Tuning an antibody against phosphatidylglycerophosphatase A

An aspartate sits in a loop of phosphatidylglycerophosphatase A from an Acidobacteriota bacterium, offering a binder both its backbone and its charged side chain. In the starting antibody Fv, a lysine and an arginine of CDR-H3 met it there. The light chain lay along the same loop, CDR-H1 rested on nearby helices, and CDR-H2 covered a separate patch of aromatic residues and proline. All structures and binding outcomes here were computed, and none was measured in an experiment.

The target sequence: MMTKARLAVALATWGGVGYFPVAPGTMGSLAAAAVGWLLVEYAGMPAWGFFPLALALFVPAAWSATETERANRAHDPGYVVIDEVVGQWFALAAIRPERWSDWLLAVLLFRLFDITKPPPIRRLEQLPAGWGVVADDAGAGLCAMMVLGAYRWLIASA

The starting antibody: VH: EVQLVQSGAEVKKPGESLKISCRGSGYDFLPPYAGWVRQMPGKGLEWMGIIHMIYLDTRYSPSFQGQVTISADKSINTAYLQWSSLKASDTAMYYCARVLPLKRSPTYLLLYWGQGTLVTVSS VL: DIQMTQSPSSLSASVGDRVTITCRASQSVGIALNWYQQKPGKTPKLLIYAAYRLLSGVPSRFSGSGSGTDFTLTISSLQPEDFATYYCQQGLDPQYISFGQGTKVEIK

A model of the two together, with the target as the first chain:
């Protein structure tokens, strides 16, 4: 029987990806993109489906991050990568899945916004516990989605 | 609750080998790194090195490179510190710790500590 | 190697006093600076991490500040149970972790 604690750790680490010794956040983003690719390729999910998928994951992600933070008594343990998954899936919502460059751009834009944390995203970190952690990654993902969407619009308009 | 239980005190002679252990409980929440800290009698804390409990890659402080071996058995959630040939200068208290890396406030911190293992090396 | 220097080496203070301990790094560690308390004969305990963040369960009279090379630990109103040695620790790279030499706090 899986305990509440085991479920929280499994979710927060995205099945253990967060334990990777080098760049666990980037590994979380890449794993999220890999799962996303499988959903598009083998389950037939349209790219816009990443948006409701990320929304559905938001509350479980915040819960698992909160439980992990309580257990370690410290803010934002490095092995928590579920927030990267939420943010990365938001970013993928604007891609054209047949274009590999859109996948790469979505990953790069999300990592850029997540690392630099522009002021609107930085304010989301003020939310309590795991909510702040997931919210700022969601914000970074939404920014990446909007930039990619704008890029696609400009190219189509040209 | 996370608990680190170290093996008992040791009294050894110079030239003898020794392996001390640090067992963690509460695996679901344990930080993925284990590290060792030496405290010589009446002195401060000295960093010895670290091991990743899953990937088992080990990194040693330059002061201790080649002098000790850090290893682990992840199946029983236990880290080890061993000497092939003890010296009298190895007399000290040895603490294990579980080391947590943080993401947004990047640092490595020693979150959980064992009770310490006193090693006495004398003729 | 980043050397950590604490000052003072020891101090005496009365219950209720404001106590400040400083820690200087030989090169910038950003906010990768943690503070530990060790009571005589006991295992060290983490108090403050990432320069200013208080570990859950640590009394609010403890606070930390600083970044880069200069850091402080402050006890706003010293209590009898705060008799201990305090260590700073830089944690930028897990291979090269280093501790300050310690500051012993004695209650008058």
């Amino acid at each position: 029987m899986m305990t509440k604690a085991r479920l929280a750790v499994a979710l927060a680490t995205w099945g253990g990806v967060g334990y990777f010794p080098v760049a666990p956040g980037t590994m979380g983003s890449l794993a999220a993109a890999a799962v996303g690719w499988l959903l598009v390729e083998y389950a037939g999910m349209p790219a816009w489906g990443f948006f409701p998928l990320a929304l559905a994951l938001f509350v479980p992600a915040a819960w698992s991050a909160t439980e992990t933070e309580r257990a370690n008594r410290a803010h934002d343990p490095g092995y928590v990568v579920i927030d990267e998954v939420v943010g990365q899936w938001f970013a993928l919502a604007a891609i054209r899945p047949e274009r590999w460059s859109d996948w790469l751009l979505a990953v790069l834009l999300f990592r850029l916004f997540d690392i630099t944390k522009p002021p609107p995203i930085r304010r989301l970190e003020q939310l309590p516990a795991g909510w702040g952690v997931v919210a700022d990654d969601a914000g970074a993902g939404l920014c990446a989605m909007m930039v990619l969407g704008a890029y696609r619009w400009l190219i189509a308009s040209a | 609750e996370v608990q680190l239980v170290q093996s008992g005190a040791e009294v050894k002679k110079p030239g003898e080998s020794l392996k001390i252990s640090c067992r963690g409980s509460g695996y679901d929440f344990l930080p993925p790194y284990a590290g060792w800290v030496r405290q010589m009698p009446g002195k401060g804390l000295e960093w010895m090195g670290i091991i990743h409990m899953i990937y088992l890659d080990t990194r040693y402080s330059p002061s201790f490179q080649g002098q000790v071996t850090i290893s682990a058995d992840k199946s029983i959630n236990t880290a080890y510190l061993q000497w092939s040939s003890l010296k009298a200068s190895d007399t000290a208290m040895y603490y294990c710790a579980r080391v947590l890396p943080l993401k947004r406030s990047p640092t490595y911190l020693l979150l959980y500590w064992g009770q310490g293992t006193l090693v006495t090396v004398s003729s | 190697d980043i050397q950590m220097t604490q000052s003072p080496s020891s101090l005496s203070a009365s219950v209720g006093d404001r106590v400040t301990i400083t820690c200087r790094a030989s090169q910038s560690v950003g906010i990768a600076l943690n503070w530990y308390q060790q009571k005589p004969g006991k295992t060290p305990k983490l108090l403050i991490y990432a320069a200013y963040r208080l570990l859950s369960g640590v009394p609010s009279r403890f606070s930390g500040s600083g970044s880069g090379t200069d850091f402080t630990l402050t006890i706003s109103s010293l209590q009898p149970e705060d008799f201990a040695t305090y260590y700073c620790q830089q944690g930028l790279d897990p291979q090269y972790i280093s501790f300050g030499q310690g500051t012993k706090v004695e209650i008058k």

Antibody residues are marked heavy or light, and all others belong to the target. Numbering runs sequentially along each chain rather than by an antibody scheme. Each variant was made from, and compared with, the best design so far, called the template.

The first variant, heavy P101D + heavy R104S, was predicted to be neutral, so the template stayed as it was. Both edits lay in CDR-H3. Heavy D101 kept the proline's backbone hydrogen bond to target G78. The serine gave up the arginine's salt bridges to target D76, D83, E125, D136 and D137, but still hydrogen-bonded to D76, and heavy K103 gained a salt bridge there. Those contacts, along with relief from the like charge of target K117, may have offset the loss.

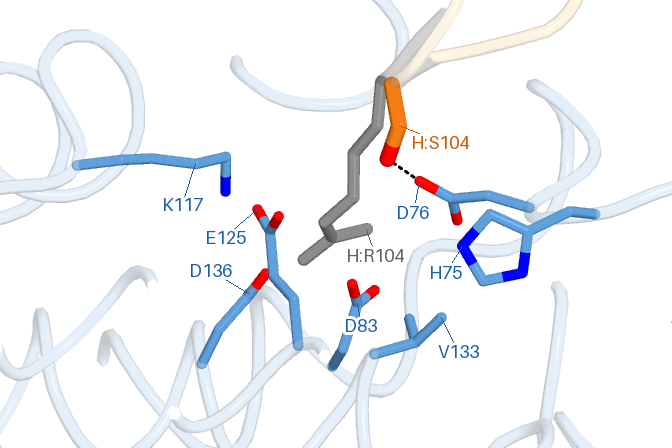
Heavy R104S near target D76, D83, K117 and E125, with the old side chain gray, the new one orange and target residues blue. In every panel, a dashed line is a polar contact in that particular model; a bond that most other predictions lack is treated as absent in the text.

With heavy L100W + light R53I, computed binding went down sharply. Heavy L100 in CDR-H3 had nestled against target N72, P77 and Y79, while light R53 in CDR-L2 had leaned on H75. The variant could not be placed reliably on the target. Tryptophan may have been too bulky for the leucine's niche, though either edit could have been responsible.

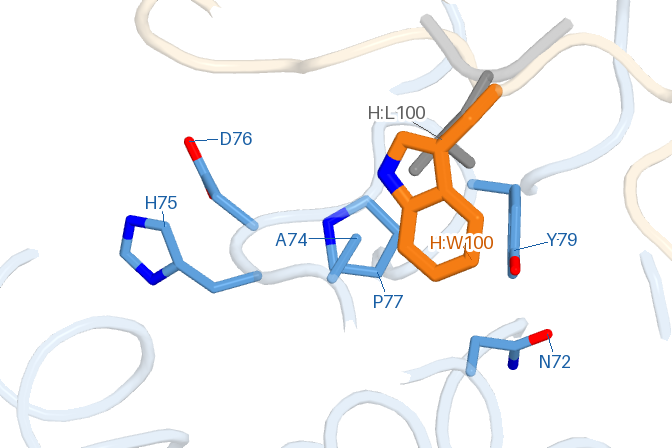
Heavy L100W with target N72, P77 and Y79.

Heavy Y55H + light S56E was predicted to be strongly deleterious. The CDR-H2 tyrosine had covered target F20 and P21, and the CDR-L2 serine had held R73 through its backbone. No dependable complex emerged to show new contacts. Histidine offers less nonpolar surface than tyrosine, which may suit a phenylalanine and proline patch poorly.

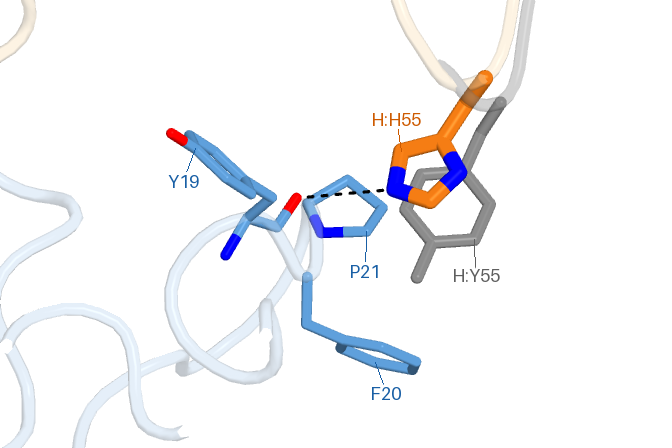
Heavy Y55H beside target Y19, F20 and P21.

For heavy Y55E + heavy R104F, predicted affinity was much lower, and the binding mode was uncertain. One edit put a charge where a ring had met target F20 and P21. The other put a nonpolar ring where arginine had faced D76 and its acidic neighbors. Either mismatch could explain the drop.

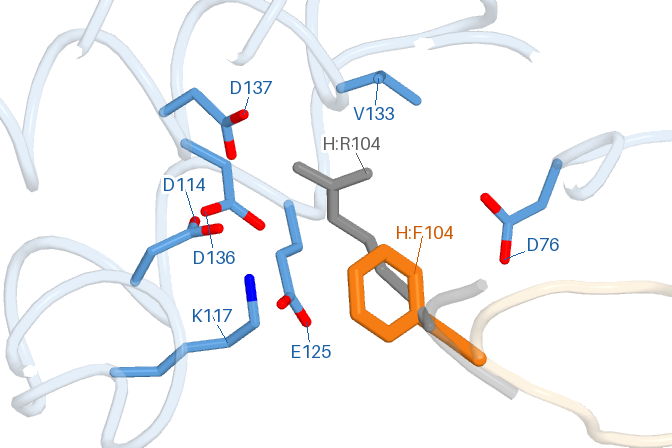
Heavy R104F with target D76, K117, E125, D136 and D137.

Heavy D57L + heavy P101D was predicted to be beneficial and became the template. In CDR-H2, heavy D57 had made no lasting contact, whereas leucine reached target P21, plausibly extending the nonpolar cover over that loop. Heavy D101 kept the backbone bond to G78. Elsewhere, heavy Y27 gained a hydrogen bond to the backbone of target A71 and heavy Y112 gained one to N72, while light R53 eased off H75. Neither edit was tested alone, so the credit could not be divided.

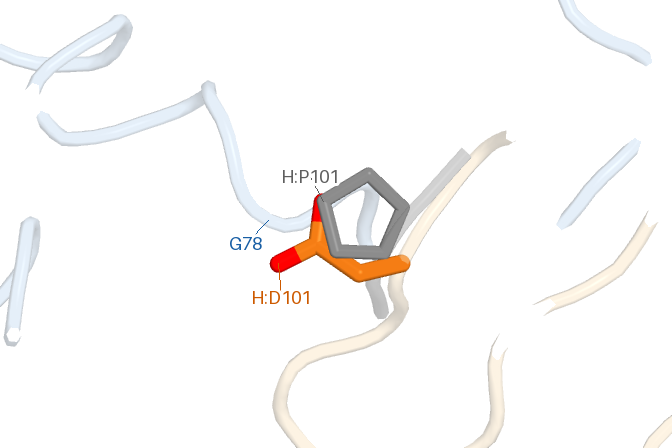
Heavy P101D next to target G78.

Heavy H52Q + heavy L57M sent computed binding down steeply. Glutamine preserved the CDR-H2 histidine's hydrogen bond to the backbone of target Y19 but lost its contact with P21, which methionine still touched as leucine had. Heavy Y112 also lost its bond to N72. A flat ring against the proline may have mattered in a way that a flexible amide could not reproduce.

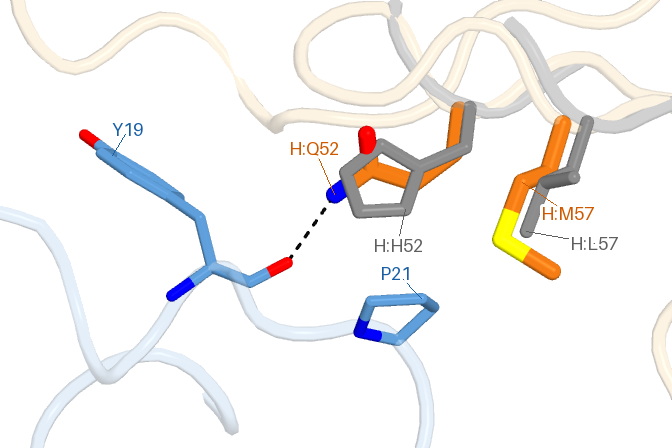
Heavy H52Q and heavy L57M with target Y19 and P21.

The variant heavy P32I + heavy L102S had far lower predicted affinity. Heavy P32 in CDR-H1 had rested on target Y19, while heavy L102 in CDR-H3 had only grazed the stretch from A74 to G78. The new complex was too uncertain to read. Proline restricts the backbone, so replacing it may have changed the shape of CDR-H1 as well as the contact.

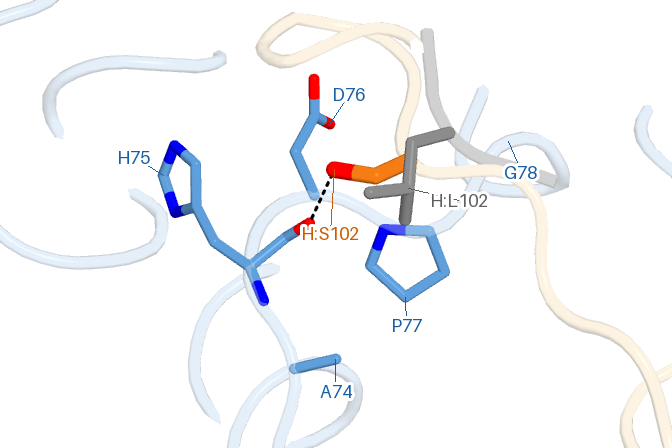
Heavy L102S along the target loop from A74 to G78.

Heavy L100V + light L55D was predicted to be highly deleterious, leaving no trustworthy placement of the antibody. The heavy leucine had lain against target P77 and Y79, and the light one, in CDR-L2, against R73. Valine has less reach, and aspartate trades nonpolar surface for charge. Any attraction to the target arginine was apparently too little to rescue the pair.

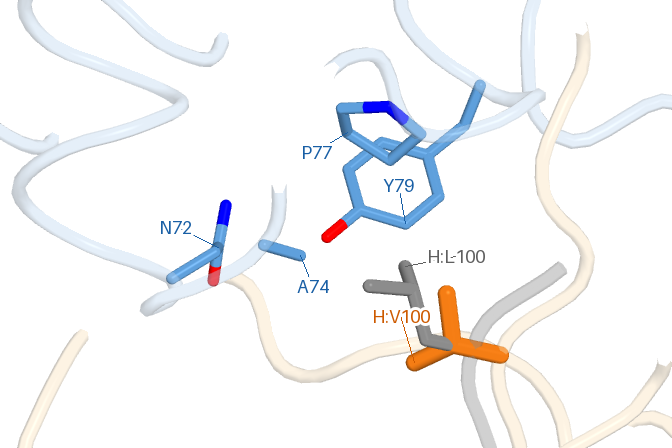
Heavy L100V with target N72, A74, P77 and Y79.

With heavy L102S + heavy R104Y, computed binding went far down. In the template, the arginine had contacted target D76 and formed a salt bridge with E125. Tyrosine spread across H75, D76, K117, E125, V133 and D136, hydrogen-bonding to D136 and the V133 backbone, and the serine bonded to the H75 backbone. However, the backbone bond from heavy position 104 to D76 disappeared, as did the bond from heavy Y112 to N72. Those losses may have outweighed the broader footprint.

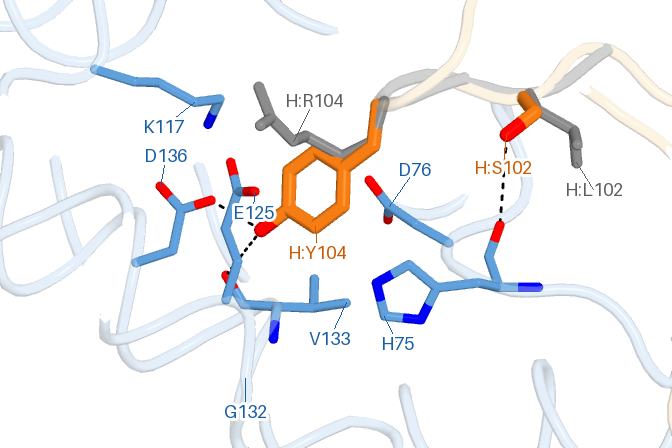
Heavy R104Y and heavy L102S with target H75, D76, V133 and D136.

Heavy Y33D + heavy Y112F gave lower predicted affinity. Heavy Y33 in CDR-H1 had only brushed target P21, and aspartate made no stable contact. In CDR-H3, removing the hydroxyl of heavy Y112 removed its hydrogen bonds to N72 and the A71 backbone, leaving the ring loosely alongside them. That loss could explain the decline, although the edits were not separated.

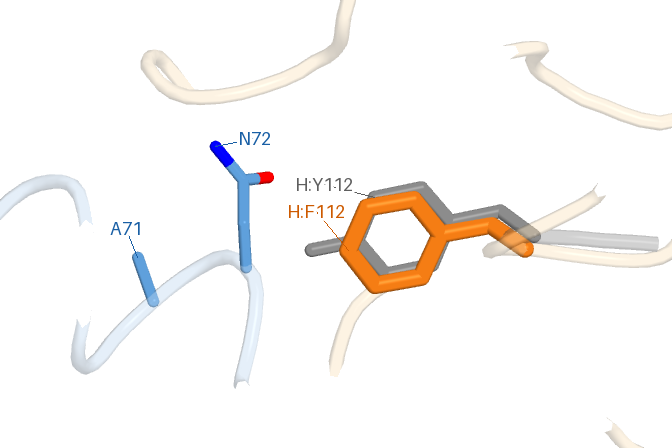
Heavy Y112F beside target A71 and N72.

With heavy Y55N + heavy L111K, predicted affinity was much lower. The tyrosine had covered target F20 and P21, and the CDR-H3 leucine had pressed against N72. The antibody had no well-defined position afterward. Both edits replaced a packing side chain with a more polar one, which probably suited these surfaces less well.

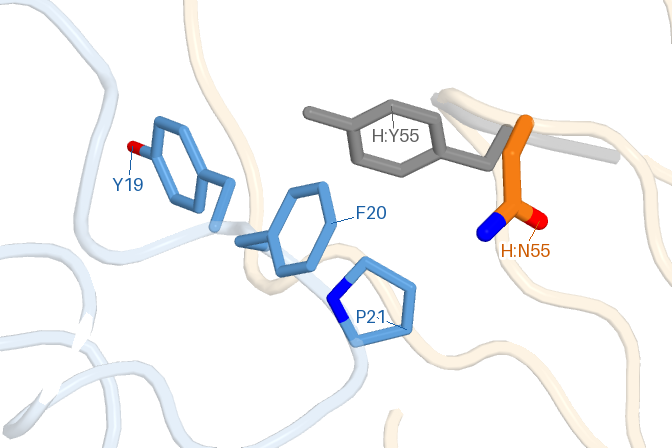
Heavy Y55N, laid onto the template's pose, with target Y19, F20 and P21.

Heavy Y27F + heavy Y55L was predicted to be strongly deleterious. Lacking a hydroxyl, heavy F27 in CDR-H1 lost the bond to the target A71 backbone. Heavy L55 still reached P21 but not F20, while heavy L57 slipped off P21 and heavy Y112 lost its bond to N72. This suggested that hydrophobicity alone could not stand in for the broad ring of heavy Y55.

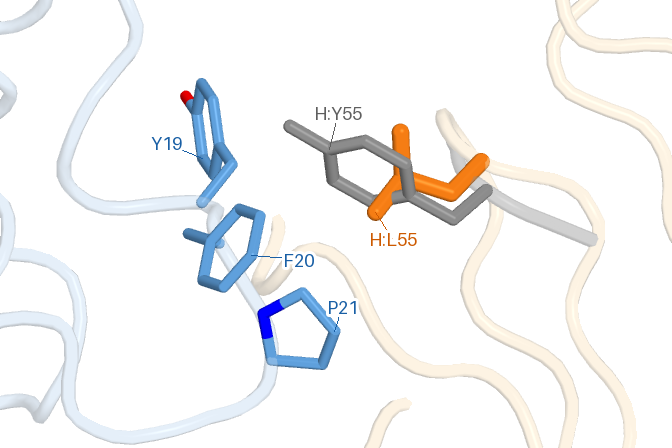
Heavy Y55L near target Y19, F20 and P21.

Heavy L30I + heavy D101P, which restored the original CDR-H3 proline, had lower predicted affinity. Neither leucine nor isoleucine at heavy position 30 in CDR-H1 made a lasting target contact, and the proline kept the backbone bond to G78. The differences appeared elsewhere: heavy F29 lost contact with target A8 and E67 and its backbone bond to Y79, while heavy L100 regained N72 and light R53 regained H75. Either edit may have shifted a loop enough to seat the phenylalanine less well.

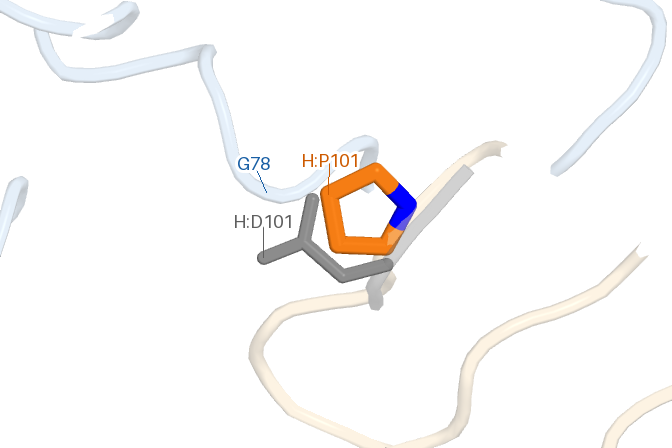
Heavy D101P next to target G78.

For heavy F29V + heavy Y55I, computed binding went down a long way. Heavy F29 in CDR-H1 had fitted among target helix residues A5, A8, V9, E67, T68 and A71. Valine kept only V9 and the backbone's hydrogen bond to Y79. Isoleucine missed F20, and heavy Y27, heavy D28 and heavy L57 lost contacts too. The smaller side chains seemed to leave both patches underfilled.

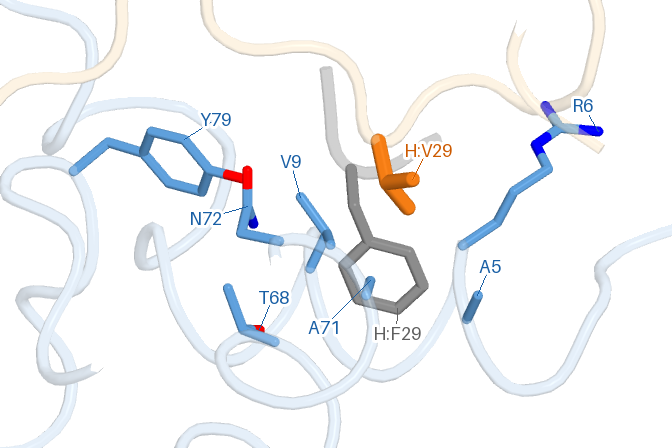
Heavy F29V with target A5, V9, T68, A71 and Y79.

Heavy L56G + light A32S was predicted to be neutral, and the template was retained. These positions, in CDR-H2 and CDR-L1, had no persistent contact with the target before or after the edits. Heavy F29 lost its contact with target E67, apparently at little cost. Even removing a whole leucine side chain was tolerated, probably because it lay outside the interface.

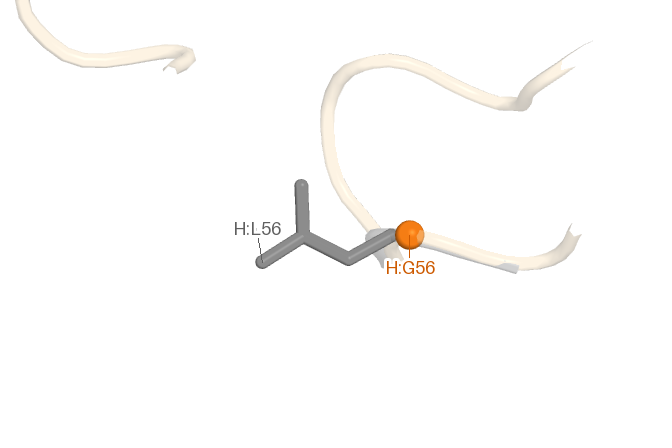
Heavy L56G, with no target residue close enough to be drawn.

With heavy Y27N + heavy R104S, computed binding went up, and this variant became the template. Asparagine gave up the tyrosine's bond to the target A71 backbone and found no replacement, so that bond appeared dispensable. Serine lost the arginine's salt bridge to E125, but kept the backbone bond to D76 and added one from its hydroxyl. It also removed a positive charge from beside K117, and heavy K103 settled against G78. A small polar residue may suit this mix of charges, but the same serine had been part of a neutral pair earlier, so the gain could not be assigned to it alone.

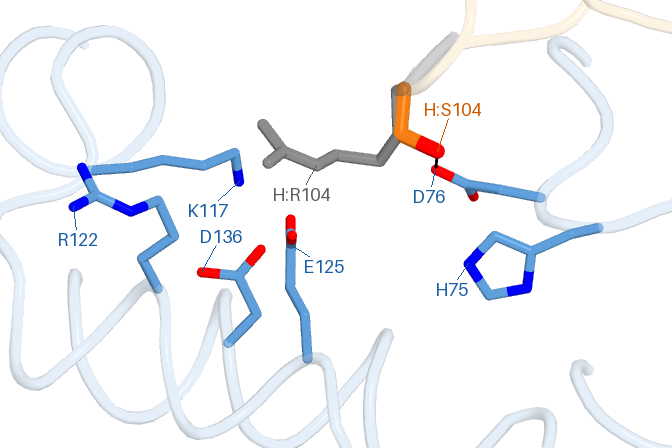
Heavy R104S with target D76, K117, E125 and D136.

Light Y49D + light R53K was predicted to be severely deleterious. Light Y49, a framework residue, had lain against target A74 and hydrogen-bonded to the H75 backbone, and aspartate did neither. The lysine only skimmed H75, as the arginine had, while light S56 lost its bond to the R73 backbone. The short, charged aspartate probably could not span the gap that tyrosine had filled, loosening the light chain's modelled hold on the loop.

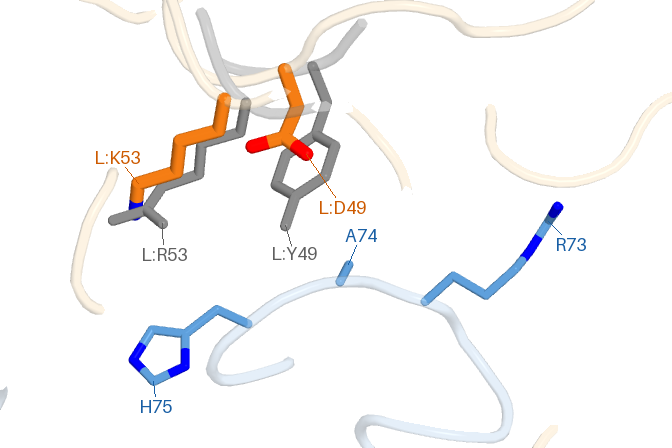
Light Y49D and light R53K with target R73, A74 and H75.

The best design overall carried heavy Y27N + heavy D57L + heavy P101D + heavy R104S, with the light chain unchanged. Its predicted affinity was far higher than that of the starting antibody, and its interface was modelled with confidence.

The final antibody: VH: EVQLVQSGAEVKKPGESLKISCRGSGNDFLPPYAGWVRQMPGKGLEWMGIIHMIYLLTRYSPSFQGQVTISADKSINTAYLQWSSLKASDTAMYYCARVLDLKSSPTYLLLYWGQGTLVTVSS VL: DIQMTQSPSSLSASVGDRVTITCRASQSVGIALNWYQQKPGKTPKLLIYAAYRLLSGVPSRFSGSGSGTDFTLTISSLQPEDFATYYCQQGLDPQYISFGQGTKVEIK

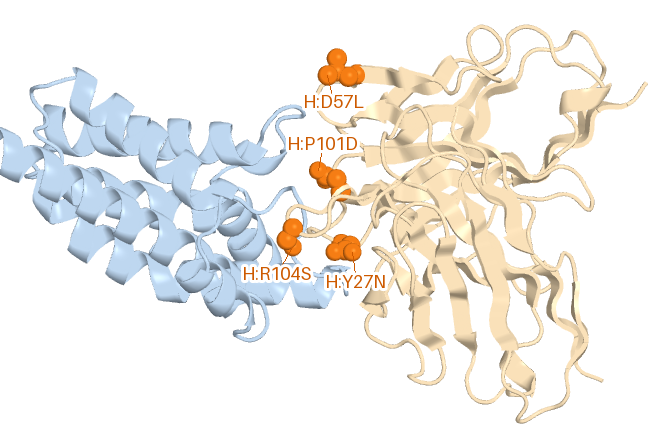
The whole final complex, with the target pale blue, the antibody pale orange and the side chains that differ from the start as orange spheres.

On this target, the predictions favored a binder that followed the loop from R73 to V80 with backbone hydrogen bonds. Heavy D101 met G78, heavy K103 and heavy S104 met D76, and light S56 met R73. The lysine supplied a positive charge for target D76 and D83, while heavy position 104 accepted serine or arginine, both of which kept the backbone bond. Leucines at heavy 100, heavy 111 and light 55 packed along this loop and the adjoining helix end, where the tyrosine hydroxyls of heavy Y112 and light Y49 reached the target backbone.

Away from that loop, the predictions favored rings and nonpolar cover. Heavy F29 filled the space between the target helices, with the acidic heavy D28 paired to R6. Heavy P32, heavy H52, heavy I54, heavy Y55 and heavy L57 enclosed target Y19, F20 and P21.

Because edits always came in pairs, the cautions for single positions remained inferences. The most consistent was to keep the tyrosine at heavy 55, since every variant that replaced it, whether with a polar, charged or aliphatic residue, had far lower predicted affinity. The predictions also argued against shrinking heavy F29, resizing heavy L100, placing an aromatic ring at heavy 104, removing the hydroxyl of heavy Y112, and putting charges where leucine or tyrosine had lain against the target.